Researcher: This site on a bacterial TIGR02281 family clan AA aspartic protease mixes hydrophobic side chains with an aspartate and exposed backbone groups. A binder has to cover the greasy parts while giving the polar ones hydrogen-bond partners.

The target is: MQVPLTIPIVLRRVAICGPSGVREIDVLVDTGAVYTVIAWDVAKDIGYDPAVSERRMPIITANGVIEAPLIIVEAIHVAELSVRGVDVVCHDIPELAGIEGLLGLSFLRHFRTVIDYPVGILEITTR

The starting 64-residue minibinder is: HLTEAEKRQQLYESLRPIGLDLAAELRRNGIPSGTFVVEADGYRVSFNLTVLADDFLIQIISIN

Folding the sequences together gives this model.
């Protein structure tokens, strides 16, 4: 897939798939983030209950240390690209123009990613 | 006399003011995220910091 590159890097209409449905969300792309992150309501809408997750991940925010729920979503789709069984941290992203997630290495590690600012293109491919 | 879990929690809380300073630096320079190595509480900690609107998010990579 190939899309215009922005600052910050945003991907739109990323599909987050769970047992009870699919949410299409806009995400920030962060190649340094170990885990993909989604908002709590996104996780609930697709059939998870983050409040009762046995798995937790410590994250540090400006407001404190949080033991954030860690879930496995059934799939994430970015255009024609797909990864099944993705580890995702549930944490609400501060309000930023409808962004509801952070796309991290739990998804990106499966693909070749090219960030080309002089050309203005973000490219994600299987090769 | 702290348990390993209590030492780890103290470390996480020590990262918060470090994160505040780093987030302010990244925000001032228009940089959306970065990977850092710091020494805190006797540990060498690697982490990713993502700048959000009025907040930040640190994800720990390693503690040594």
């Amino acid at each position: 897939m190939q899309v215009p590159l922005t600052i910050p890097i945003v991907l739109r209409r990323v599909a987050i798939c769970g047992p009870s449905g699919v949410r299409e969300i806009d995400v920030l792309v962060d190649t340094g983030a170990v885990y993909t992150v989604i908002a709590w309501d996104v996780a609930k809408d697709i059939g998870y209950d983050p409040a009762v997750s046995e798995r937790r991940m410590p994250i540090i925010t400006a407001n404190g240390v949080i033991e954030a729920p860690l879930i496995i979503v059934e799939a994430i789709h970015v255009a024609e690209l797909s990864v099944r069984g993705v580890d995702v941290v549930c944490h609400d992203i501060p309000e930023l123009a409808g962004i509801e997630g952070l796309l991290g290495l739990s998804f990106l590690r499966h693909f070749r990613t090219v960030i080309d600012y002089p050309v203005g293109i973000l490219e994600i491919t299987t090769r | 006399h702290l348990t390993e879990a209590e030492k780890r929690q103290q470390l996480y809380e020590s990262l918060r003011p470090i994160g505040l300073d780093l987030a302010a630096e990244l925000r001032r320079n228009g940089i959306p995220s970065g990977t850092f190595v710091v020494e805190a509480d006797g540990y060498r900690v690697s982490f990713n910091l993502t700048v959000l609107a009025d907040d930040f998010l640190i994800q720990i990579i390693s503690i040594n």

Modeller: All structures and outcomes here are computed by prediction, not measured. Each mutant is compared with the reference, meaning the best design so far.

Researcher: Should I expect D55M/Q59I to leave binding intact, or change it?

Modeller: The predicted change is for the worse. In the binder's third strand, Asp55 hydrogen-bonds to the target backbone at Ala62, and Gln59 does so at Val34 and Tyr35. Neither replacement keeps those bonds: Met55 rests on target Pro94, and Ile59 only grazes target Met57. Losing polar anchors probably explains the decline, and the start remains the reference.

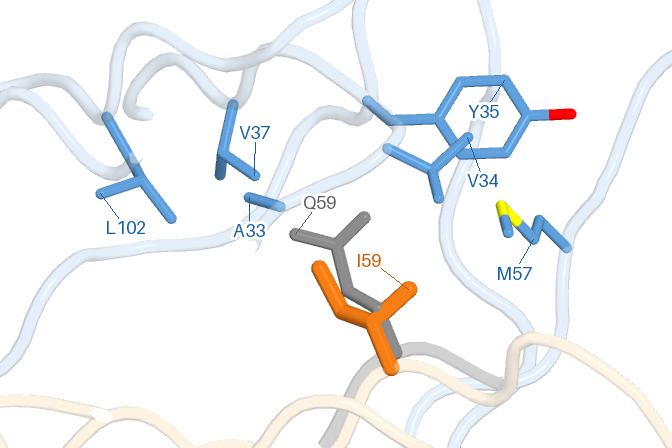
Q59I beside target Ala33, Val34 and Tyr35, with the old side chain gray, the new one orange and target residues blue. Dashes in these pictures mark polar contacts in a single prediction; the text counts only contacts that most of the models share.

Researcher: If P17L/L20F were built, would it beat the reference?

Modeller: Most likely, yes, and both substitutions carry forward. In the binder's helix, Phe20 meets target Ala62 as leucine did, while position 17 has no lasting target contact either way. Binder Arg16 gains target Gly64, and binder Phe56 leaves target Ile60. Removing proline may steady the helix, or the ring may cover the site better; their effects aren't separated.

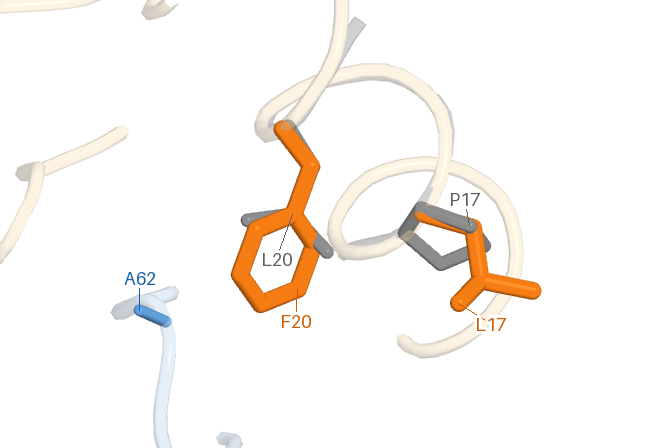
P17L/L20F with target Ala62.

Researcher: If we introduce D55V/I58Y, should the binder improve?

Modeller: No, expect a steep decline. In the reference, Asp55 bonds to target Ala62, while Ile58 lies against target Ile60 and pairs with its backbone. The mutant cannot be placed reliably, so a lost bond and crowding by tyrosine are only possible explanations.

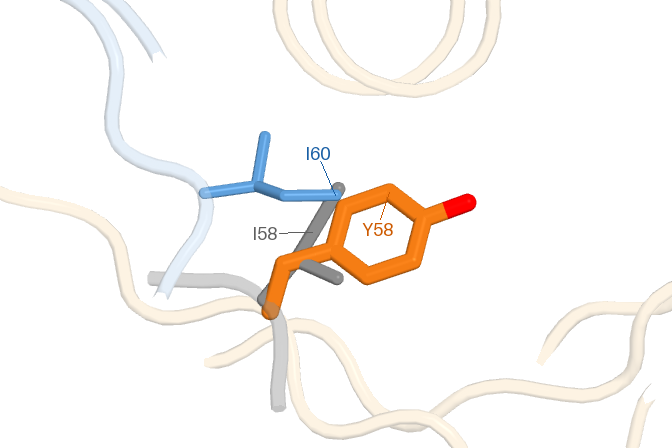
I58Y with target Ile60.

Researcher: Would L15S change binding?

Modeller: Yes, it is predicted to weaken it. Leu15, in the binder's helix, sits against target Ile60, which the small, polar serine hardly reaches. Binder Ala53 gains contact with target Pro94, but that apparently cannot replace the hydrophobic cover.

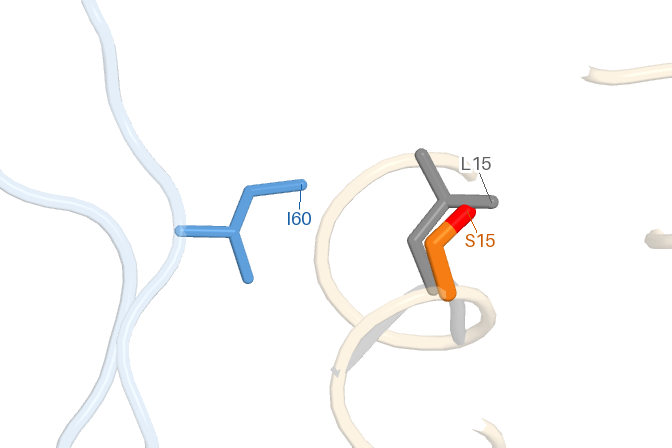
L15S with target Ile60.

Researcher: Would an I58L mutant outdo the reference?

Modeller: Probably not; it would fall short. Binder Leu58 keeps both the backbone bond and the packing with target Ile60. Nearby, binder Phe56 gains that same residue and binder Leu57 gains target His91, but the binder's own Ile60 loses target Ile60. Isoleucine's beta-branched shape may suit this strand better.

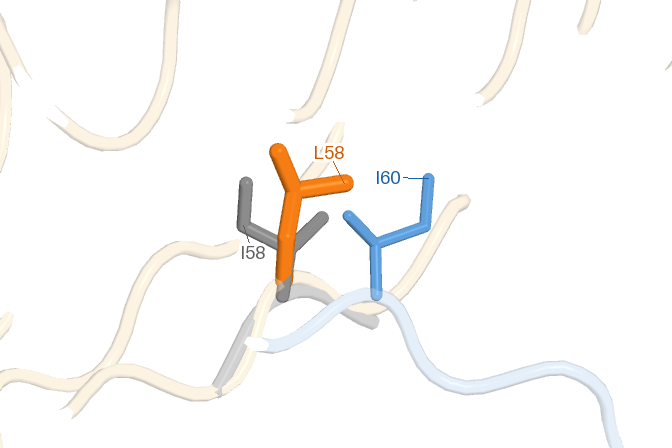
I58L with target Ile60.

Researcher: Should we expect an improvement from Y12F/T50H?

Modeller: No, expect a decline. Binder Phe12 keeps tyrosine's contacts with target Pro58, Ile60 and Val65. His50, in the binder's second strand, keeps threonine's bond to target Asp30 and contact with target Leu102. However, binder Asn48 trades its bond to that aspartate for one to target Gly32's backbone, and binder Pro32 leaves target Pro8. Histidine's bulk may disturb this polar cluster, though neither substitution is isolated.

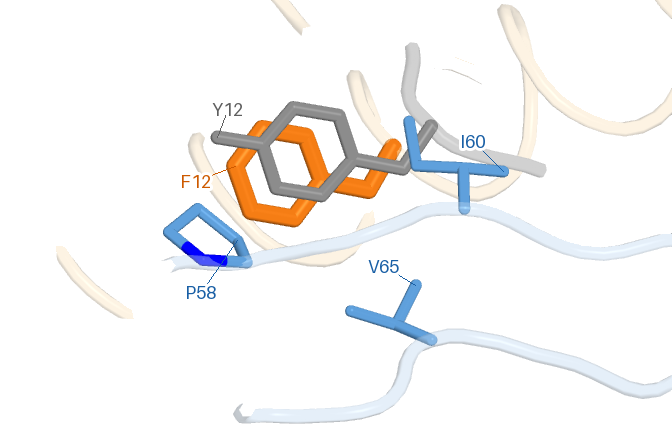
Y12F with target Pro58, Ile60 and Val65.

Researcher: Does R16G/D55N leave binding intact?

Modeller: No, modelled binding worsens. Binder Arg16 spans target Ile60, Thr61, Ala62 and Gly64 and bonds to Ala62's backbone, whereas glycine merely brushes target Ile60. Binder Asn55 retains aspartate's backbone bond. That suggests the missing arginine matters more, perhaps also because glycine loosens helices, but the lost charge at 55 could contribute.

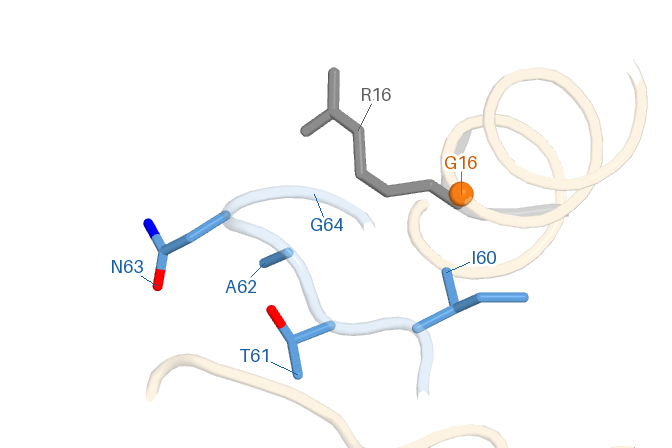
R16G with target Ile60 through Gly64.

Researcher: Assuming L15M/Q59F were built, would it come out ahead?

Modeller: Probably not; it would trail the reference. Binder Met15 still covers target Ile60. Binder Phe59 leans on target Ile59, giving up glutamine's contact with target Ala33 and bonds to the Val34 and Tyr35 backbone. Contacts with target Pro8 and Leu102 also go. As with Q59I, the likely problem is a nonpolar side chain facing polar backbone.

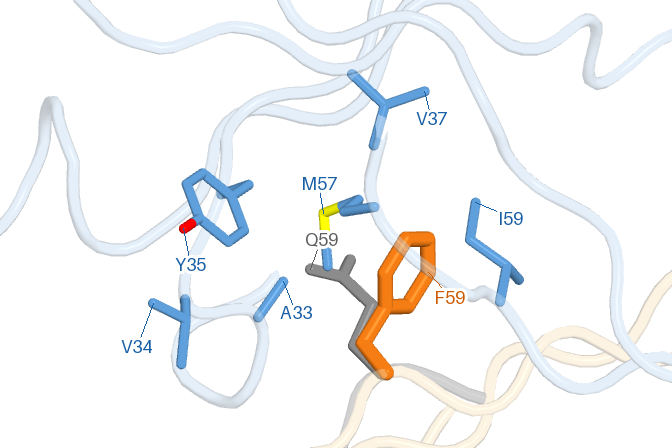
Q59F with target Ala33, Val34, Tyr35 and Ile59.

Researcher: Would introducing A53S/F56H help?

Modeller: No, expect a large decline. Binder Phe56 covers target Thr61 and Ala62, while the more polar histidine keeps only Ala62. In the binder's loop, Ala53 skims target Pro94, and serine skims both Pro94 and Leu96. These modest shifts don't readily explain so large a drop.

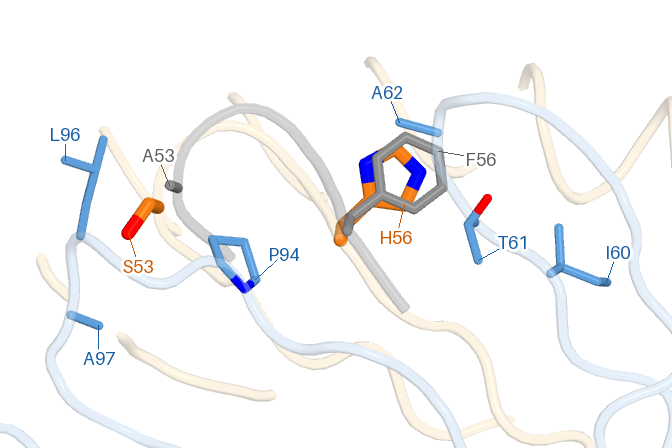
A53S/F56H with target Thr61, Ala62, Pro94 and Leu96.

Researcher: Should F20Y/F56L preserve binding or alter it?

Modeller: Alter it, much for the worse, by prediction. Binder Tyr20 loses phenylalanine's steady contact with target Ala62. Binder Leu56 still reaches target Thr61 and Ala62, but the Ile60 residues of the two chains part. The added hydroxyl, the missing ring or both may spoil the fit.

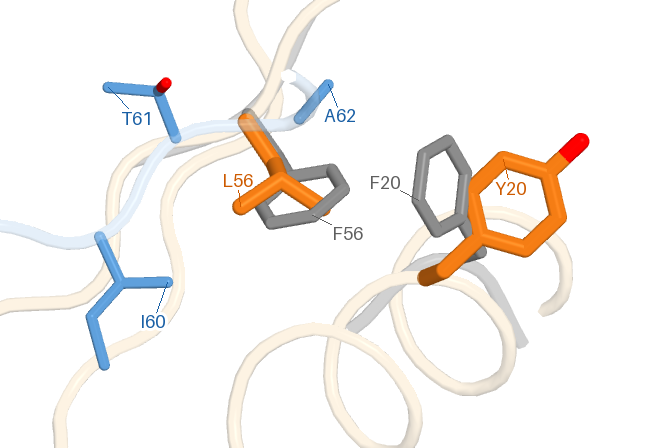
F20Y/F56L with target Ile60, Thr61 and Ala62.

Researcher: Would A53G beat the reference?

Modeller: Most likely, yes, so Gly53 joins the reference. Alanine's faint touch on target Pro94 becomes an equally faint one on target Leu96, which explains little. Glycine may let the loop between the binder's second and third strands turn with less strain.

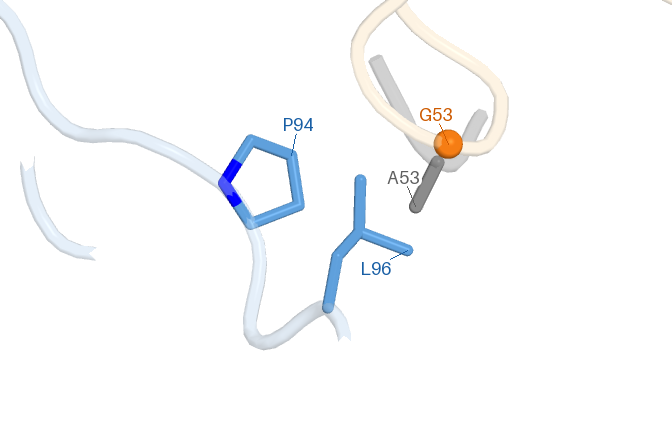
A53G with target Pro94 and Leu96.

Researcher: If we add G30L/I58F, should the binder improve?

Modeller: No, a decline is expected. Binder loop position 30 makes no persistent target contact before or after. Binder Phe58 keeps the backbone bond and packing with target Ile60, which gains binder Phe56 but loses binder Ile60. That echoes I58L and hints that shape matters at 58, although replacing the loop glycine could also cost something.

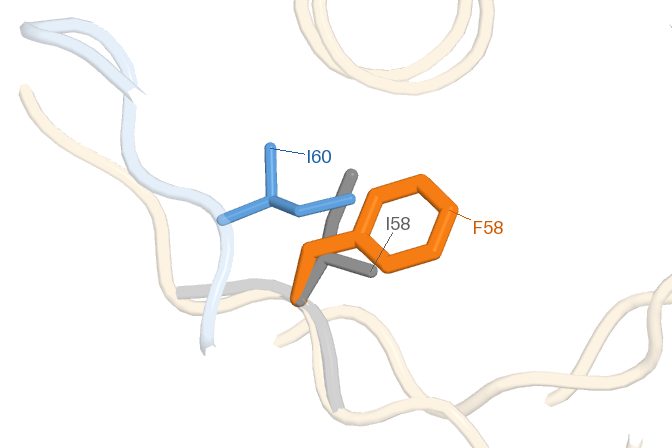
I58F with target Ile60.

Researcher: Should G53S leave binding as it is?

Modeller: No, predicted binding falls sharply. Serine lightly touches target Pro94 as well as Leu96, but neighbouring binder Leu52 loses its hold on that proline. Together with A53G, this suggests the loop works best without a side chain here. Serine may therefore have contributed to the A53S/F56H result.

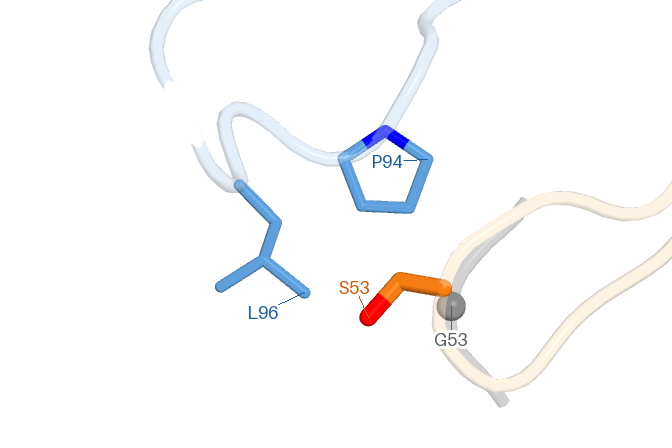
G53S with target Pro94 and Leu96.

Researcher: Would a Q9S/G34Q mutant bind better than the reference?

Modeller: Most likely, yes, and both substitutions are kept. In the binder's helix, Gln9 grazes target Val65, while Ser9 has no steady partner. Position 34, in its first strand, has none with either residue. The contacts don't explain the gain, and neither substitution can take sole credit.

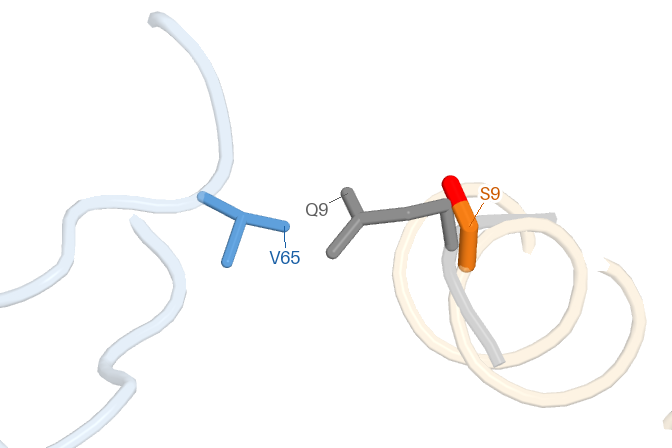
Q9S with target Val65.

Researcher: Should we expect T35F/L57G to improve things?

Modeller: No, expect a severe decline. In the reference, Thr35 just reaches target Gly32, and Leu57 rests against target Ile59. The mutant has no dependable predicted placement. Glycine might remove packing and weaken the third strand, while phenylalanine might be too bulky.

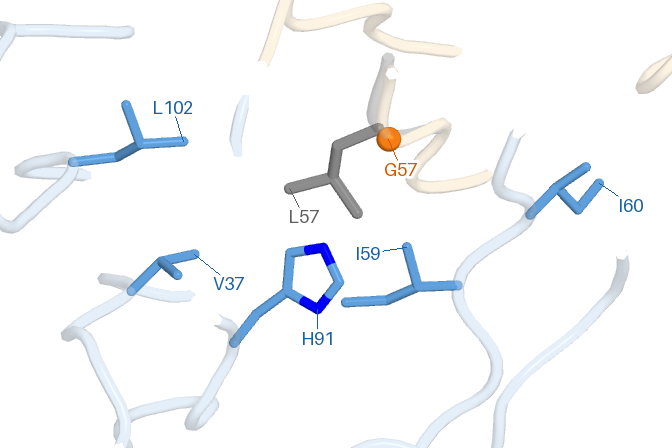
L57G with target Val37, Ile59 and His91.

Researcher: Would L52F/D55L leave binding intact, or change it?

Modeller: It is predicted to become far worse. The substitutions replace binder Leu52, which meets target Pro94, and binder Asp55, which bonds to target Ala62. Leucine's side chain cannot make that bond, but the mutant's arrangement is too uncertain to describe new contacts.

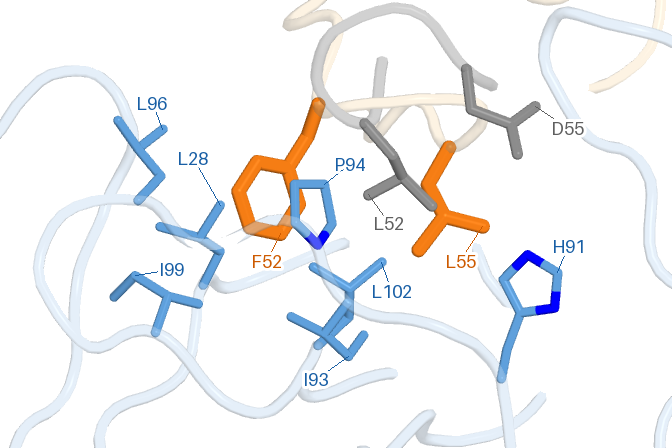
L52F/D55L with target Ile93, Pro94 and Leu96.

Researcher: Which design ranks best overall?

Modeller: The one carrying Q9S/P17L/L20F/G34Q/A53G, which is predicted to bind far better than the start, with a confidently modelled interface.

Its sequence is: HLTEAEKRSQLYESLRLIGFDLAAELRRNGIPSQTFVVEADGYRVSFNLTVLGDDFLIQIISIN

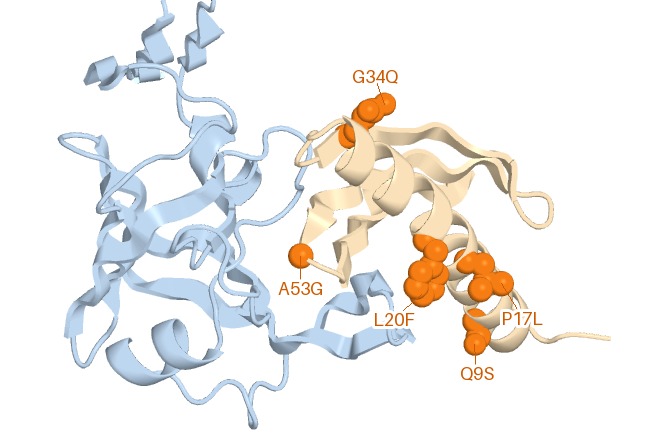
The final complex, with the target pale blue, the binder pale orange and side chains that differ from the start as orange spheres.

Researcher: What does this target want from a binder?

Modeller: The predictions favor hydrophobic cover around target Ile60, supplied by binder Tyr12, Leu15, Ile58 and Ile60, with Ile58 also pairing backbone to backbone. They favor phenylalanines at binder positions 20 and 56 against target Ala62, and leucines at 52 and 57 against target Pro94 and Ile59, respectively.

They also favor hydrogen-bonding side chains: binder Arg16 and Asp55 for target Ala62's backbone, binder Gln59 for the target backbone at Val34 and Tyr35, and binder Ser33, Asn48 and Thr50 for target Asp30. Glycine is preferred at binder position 53, while Ser9, Leu17 and Gln34 accompany gains without steady target contacts.

In the binder, the predictions argue against serine at 15 or 53, replacing Ile58, glycine at 16 or 57, and nonpolar residues at 55 or 59. The warnings at 15, 53 and 58 are firmest, because the others rest only on paired substitutions.